# Designing a minibinder for an Anaerolineaceae transcriptional repressor

Our target was a transcriptional repressor from Anaerolineaceae, possibly a single domain of it: MRTSSISNAILKVLESQDDHLTAKEIYEIMKKTFTAVDTSTIYRALERLVHVGKVSVSDMGGTAVVYELVSKNPHHHLVCEKCHKQITFRNEKVSDFLDSIEKESGFQITTNHLVLFGICPECQKKK

Our starting minibinder was this: SLMRRLGAFLARFAERAALNLMGSRDSAVLQRLQVRGRGPSSLVIEWDARTGALRVYRRRGRRRRRVRVSPADRRAILSFMRRAYRFTQSLLQ

The two are predicted to dock like this:
Amino acid sequence: MRTSSISNAILKVLESQDDHLTAKEIYEIMKKTFTAVDTSTIYRALERLVHVGKVSVSDMGGTAVVYELVSKNPHHHLVCEKCHKQITFRNEKVSDFLDSIEKESGFQITTNHLVLFGICPECQKKK
Amino acid sequence: SLMRRLGAFLARFAERAALNLMGSRDSAVLQRLQVRGRGPSSLVIEWDARTGALRVYRRRGRRRRRVRVSPADRRAILSFMRRAYRFTQSLLQ
């Protein structure tokens, strides 16, 4: 099996979505083009892409981690604790904060994601 | 110097990593720092600001294995988690 072909297809899927996806969501999209692909092939390709720094993996508080393309200006997530609605945002203060941590700790950070949990306006209206 | 110790602690797990910081608005906040190295597992640090509970473990899928943390490493980790908590609260304003 050609892993570079599958890996390139995964990158294309993530690029087209401009957001995050679970491995299951990636698999469902990929099956439309590669009818013989199985889930283990998708997971292995994602692990390689994370390892080489092309894809970022994040825990959004759900049952499955999400994947997205590595970006120099990453977006961050607000998650409603009640309805689990997610909103993406960008904020340069996050990058500034993490840069200071890098400088002070000496530890290199390749990607960063901030996930904030709160109550969305719709859920606030209910109580 | 506590931040240098934090960096040294993290370096034992990975040379560099993606960080996933998690915070909550409505609780005395579970801060979660996820550090992902070369393998399929990640180092997870969870801190509950209300109780002061700190959990450090490795996670692969649903499996967790606790990591023991020296008192000095614990102080470095807590220093960072408090700083991250204050930063995330400033964004929720």

The site centred on the target's strand from Thr111 to Phe117, which paired with the binder's first strand. On one side lay the target's Phe97, Ile101 and Phe107, and on the other its Ser58 and Asp59. Every structure and outcome here was predicted computationally, and none was tested experimentally.

## 1. R83F

When we made R83F, in the binder's second helix, predicted binding became far poorer. Arg83 had lain against the target's Phe97 and Ile101, hydrogen-bonded to its Ser100 and formed a salt bridge with its Glu104. Phenylalanine cannot make those polar links, which may explain why no reliable pose emerged.

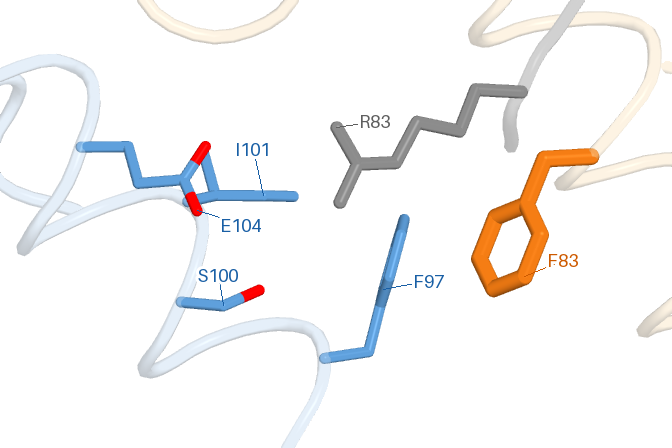
R83F near the target's Phe97, Ser100, Ile101 and Glu104, with the old side chain gray, the new one orange and target residues blue. Here and below, any dashes link polar atoms that lie close in one sampled model; some don't hold up in repeat predictions, and the text doesn't count them.

## 2. D26E, R32E, A84E

This trio made a probably much worse binder, with no dependable pose. Loop residue Asp26 had scarcely reached the target, but Arg32 had paired with the target's Asp59, and Ala84 had rested on its Phe97. Acids plausibly suited neither neighbour, though we could not separate the changes.

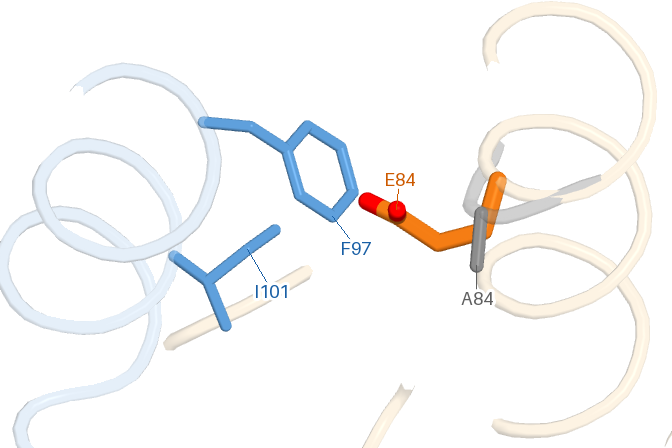
A84E beside the target's Phe97 and Ile101, with the variant laid onto the earlier pose.

## 3. A18D

Next came A18D, in the first strand, predicted to bind about as tightly as the running best. Packing against the target's Thr111 became a hydrogen bond, while contacts with its Val57 and His51 disappeared elsewhere. We kept the starting design.

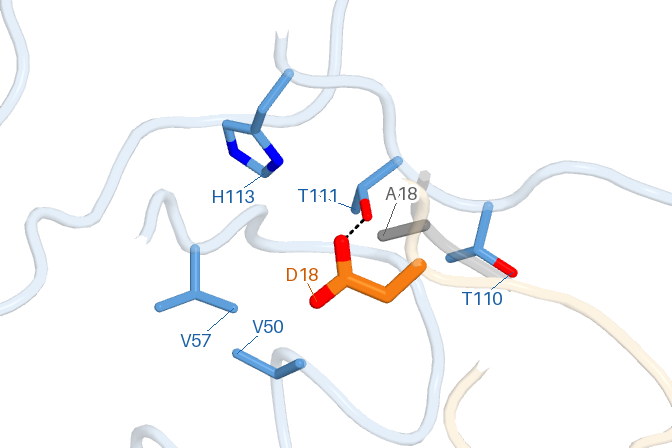
A18D among the target's Val50, Val57, Thr110, Thr111 and His113.

## 4. N20H, R83F, L91F

With these in place, the modelled binder fell far short of the running best and had no trustworthy pose. Asn20 had hydrogen-bonded to the backbone of the target's Asp59, while Leu91 had only grazed the target. R83F had been as damaging alone, so we learned little about its companions.

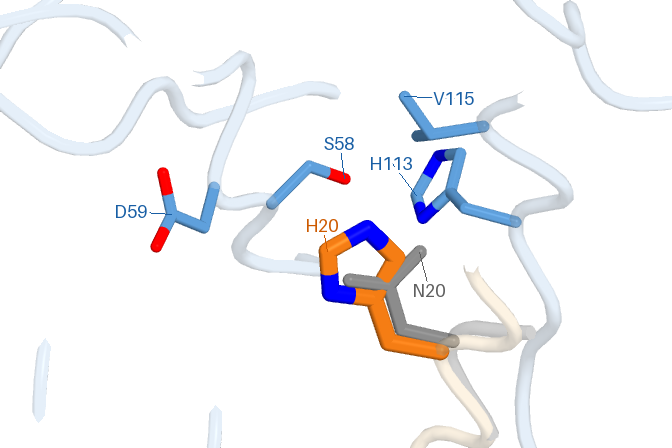
N20H near the target's Ser58, Asp59, His113 and Val115.

## 5. R32L

With R32L, in the second strand, predicted binding was far better, and this became the running best. The binder gave up a salt bridge to the target's Asp59, and leucine packed against its Phe107 instead. Binder Leu19 also gained the target's Ile101 and Asn112, and Leu21 its Phe97. This closer, largely hydrophobic fit apparently outweighed hydrogen bonds lost at the strand's end.

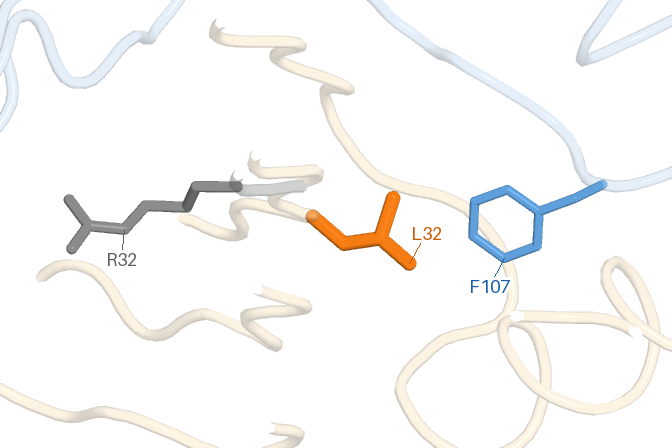
R32L beside the target's Phe107, with the old binder laid onto the new pose.

## 6. L19Y

L19Y gave a probably worse binder. Tyrosine preserved the strand pairing but exchanged the target's Ile101 for its Leu98, while binder Leu21 lost the target's Phe97 and Leu98. The larger ring may have crowded a space that suited leucine.

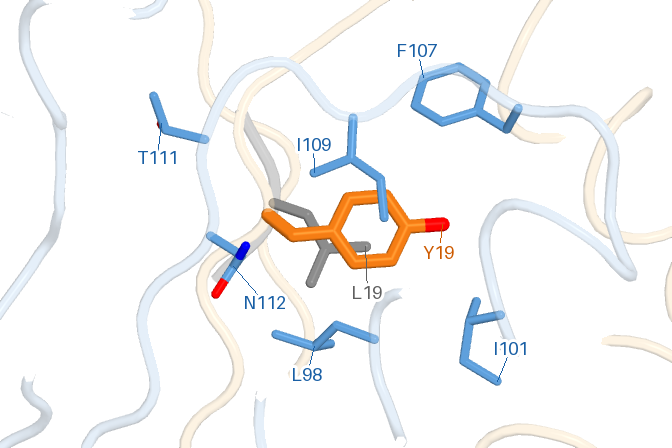
L19Y among the target's Leu98, Ile101, Phe107, Ile109, Thr111 and Asn112.

## 7. A17V

We then evaluated A17V, just before the first strand, and the prediction was a looser binder. Like alanine, valine touched the target's Phe107, but the backbone hydrogen bond to its Gln108 vanished, and binder Leu19 and Leu21 lost some packing. Perhaps the branched side chain displaced the backbone.

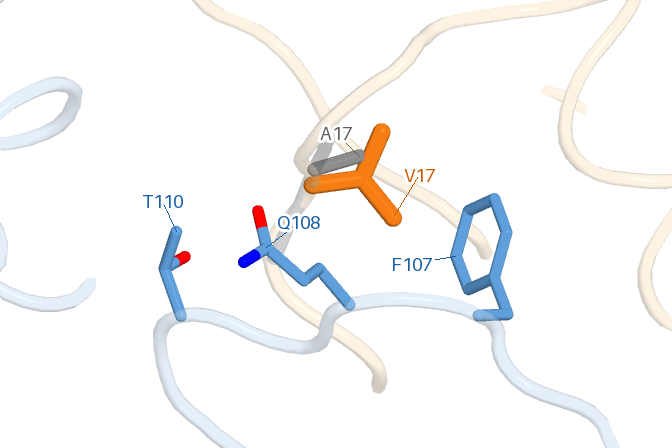
A17V beside the target's Phe107, Gln108 and Thr110.

## 8. M3R, G7S, M22N

Together, these appeared in the prediction to underperform the running best. In the first helix, Arg3 lost methionine's contact with the target's Ser105, while Ser7 gained a hydrogen bond there. Asn22 kept the target's Val115 and Phe117 and bonded to its Asp59 backbone. Hydrophobic contacts lost elsewhere may have offset these additions.

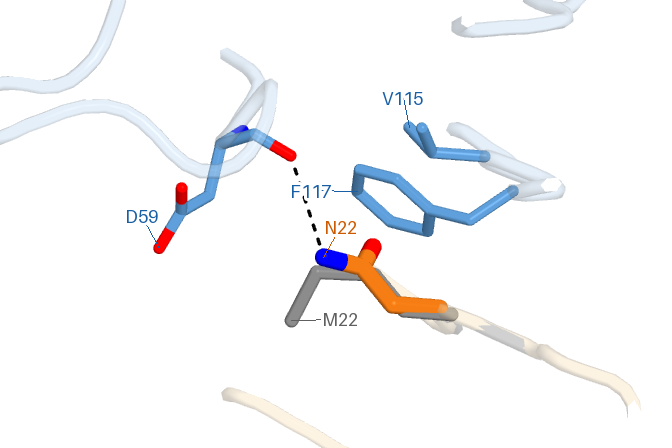
M22N near the target's Asp59, Val115 and Phe117.

## 9. L32R, R59V, A84K

When these were combined, computed binding was far poorer, and the pose shifted. Arg32 no longer held the target's Phe107, Val59 in the fourth strand lost the salt bridge to its Asp59, and Lys84 only brushed its Phe97. Any of these losses could have contributed.

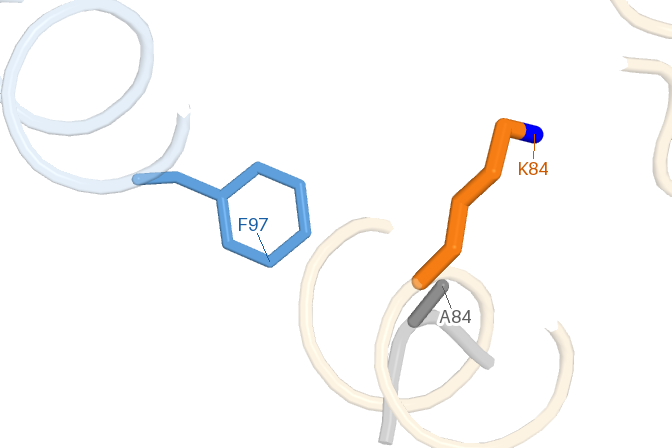
A84K beside the target's Phe97.

## 10. A18G, M22V, F87L

This set produced a probably worse binder. Gly18 retained its backbone bond to the target's Thr110, but Val22 lost the target's Val115. Leu87 reached only the target's Phe97, whereas phenylalanine had also covered Lys93 and Val94. The smaller side chains seemingly left too much surface uncovered.

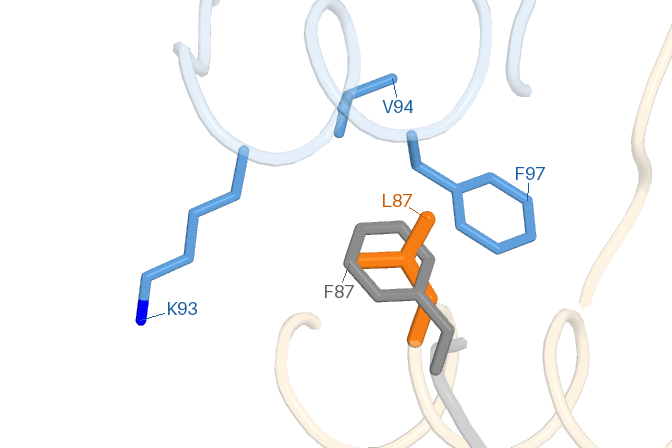
F87L against the target's Lys93, Val94 and Phe97.

## 11. M22W, L32T, F80W

Here we tested two tryptophans and a threonine, and the binder was predicted to be looser than the running best. Trp22 lost the target's Val115, Thr32 its Phe107, and Trp80 its Phe97. Larger rings bought no extra contact at those positions, although no single change could be blamed.

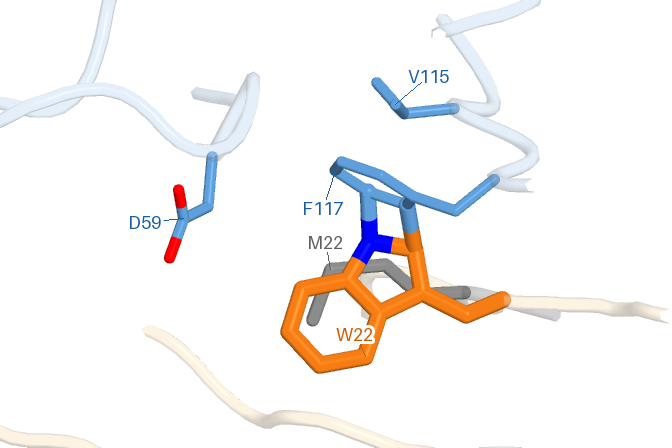
M22W near the target's Asp59, Val115 and Phe117.

## 12. N20Q

With N20Q, the modelled binder roughly matched the running best. Asparagine had touched the target's Ser58 and bonded to its Val57 backbone. The longer amide bonded to the Asp59 backbone instead and reached the target's His113, apparently an even trade. We kept Asn20.

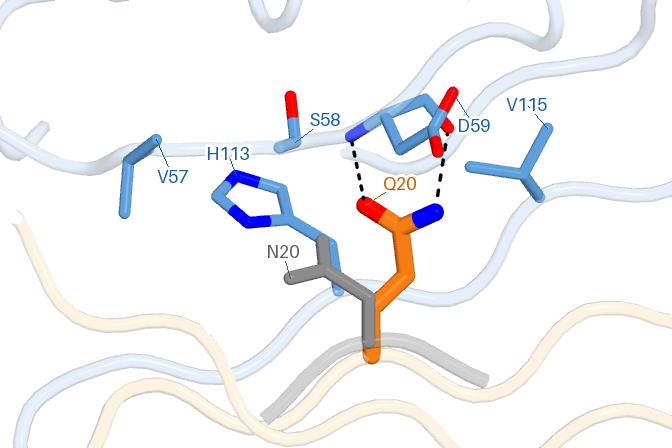
N20Q among the target's Val57, Ser58, Asp59, His113 and Val115.

## 13. P40L, F80M, F87V

When we made these changes, expected binding was poorer. In the third strand, Leu40 exchanged the target's Tyr43 for its Val57 and Asp59. Met80 lost the target's Phe97, and Val87 its Lys93 and Val94. Removing both rings probably thinned the packing between the helices.

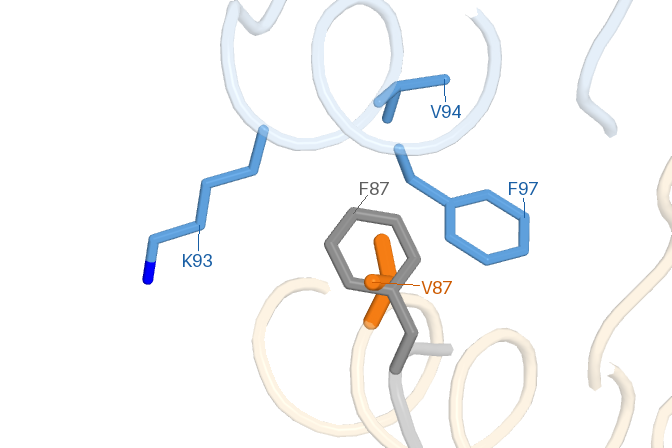
F87V against the target's Lys93, Val94 and Phe97.

## 14. M3S, A17T, N20M

These amounted to a probably worse binder. Ser3 lost the target's Ser105, and Met20 packed more widely but made no hydrogen bond. Thr17 kept alanine's contacts, yet binder Leu19 and Leu21 lost packing as they had with valine, hinting that branching was unwelcome at this position.

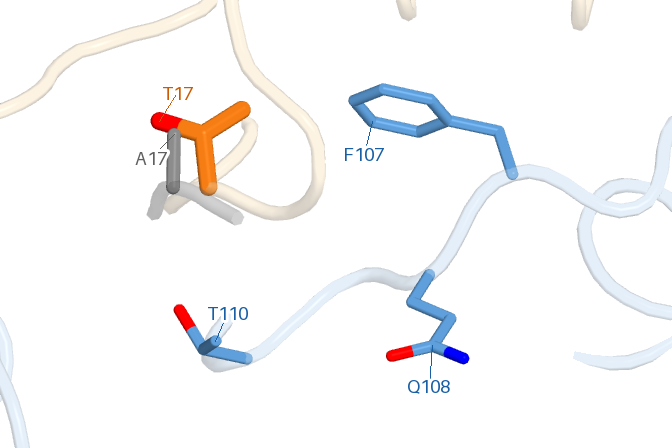
A17T beside the target's Phe107, Gln108 and Thr110.

## 15. G23K, Q31E, G37S

This combination was predicted to bind more tightly and became the running best. Lys23 kept the strand pairing and added packing on the target's Leu116. In a loop where glycine had hardly made contact, Ser37 met the target's Arg44 and bonded through its own backbone to the target's Glu47. Glu31, however, replaced a hydrogen bond to the target's Asp59 with a close approach of like charges.

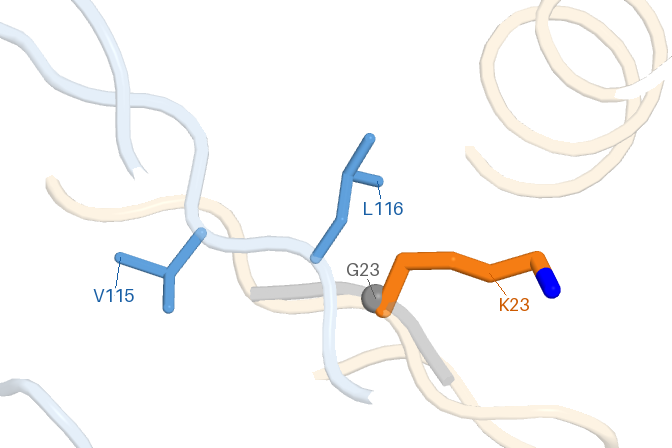
G23K beside the target's Val115 and Leu116.

## 16. E31Q

With E31Q alone, the modelled binder underperformed the running best, so Glu31 stayed. Glutamine restored the hydrogen bond to the target's Asp59, but binder Ala11 lost the target's Phe107, and Leu19 its Ile101 and Asn112. The local chemistry did not explain this result.

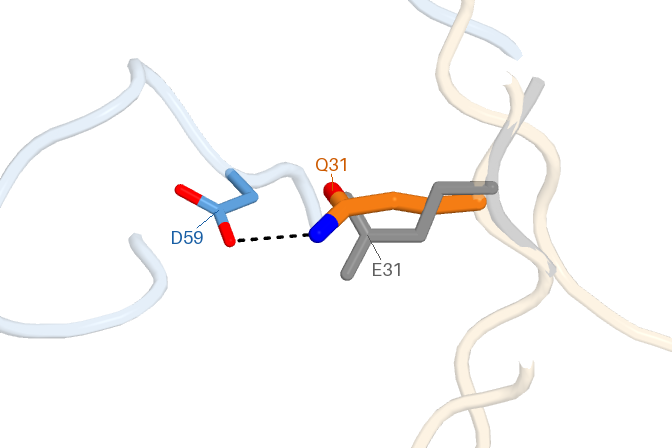
E31Q beside the target's Asp59.

## What this target wants

The best design, from variant 15, carried G23K, Q31E, R32L and G37S and was predicted to bind far better than the start: SLMRRLGAFLARFAERAALNLMKSRDSAVLELLQVRSRGPSSLVIEWDARTGALRVYRRRGRRRRRVRVSPADRRAILSFMRRAYRFTQSLLQ

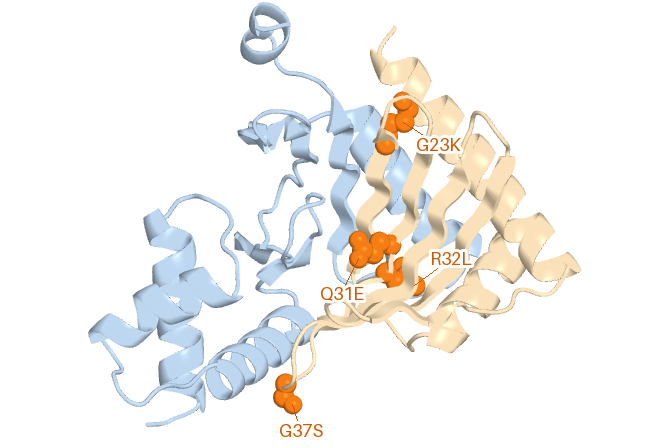
The final complex, with the target pale blue, the binder pale orange and side chains differing from the start as orange spheres.

The predictions favored a binder strand paired with the target's Thr111 to Phe117, backed by hydrophobic packing. They preferred leucine at binder position 32 and alanine at 17, both against the target's Phe107, and leucine at 19, beside Leu21. In the second helix, they favored Arg83, facing the target's Glu104. Grouped changes also supported Phe80, Ala84 and Phe87 over the target's Phe97, along with binder Met22, Lys23 and Ser37.

Binder position 18 tolerated aspartate, position 20 accepted either amide, and position 31 preferred glutamate despite the nearby acid. The predictions argued against aromatic rings at 19 or 83, branching at 17 and, less certainly, charge at 84 or smaller side chains at 87. An added hydrogen bond was generally a poor exchange for lost hydrophobic packing.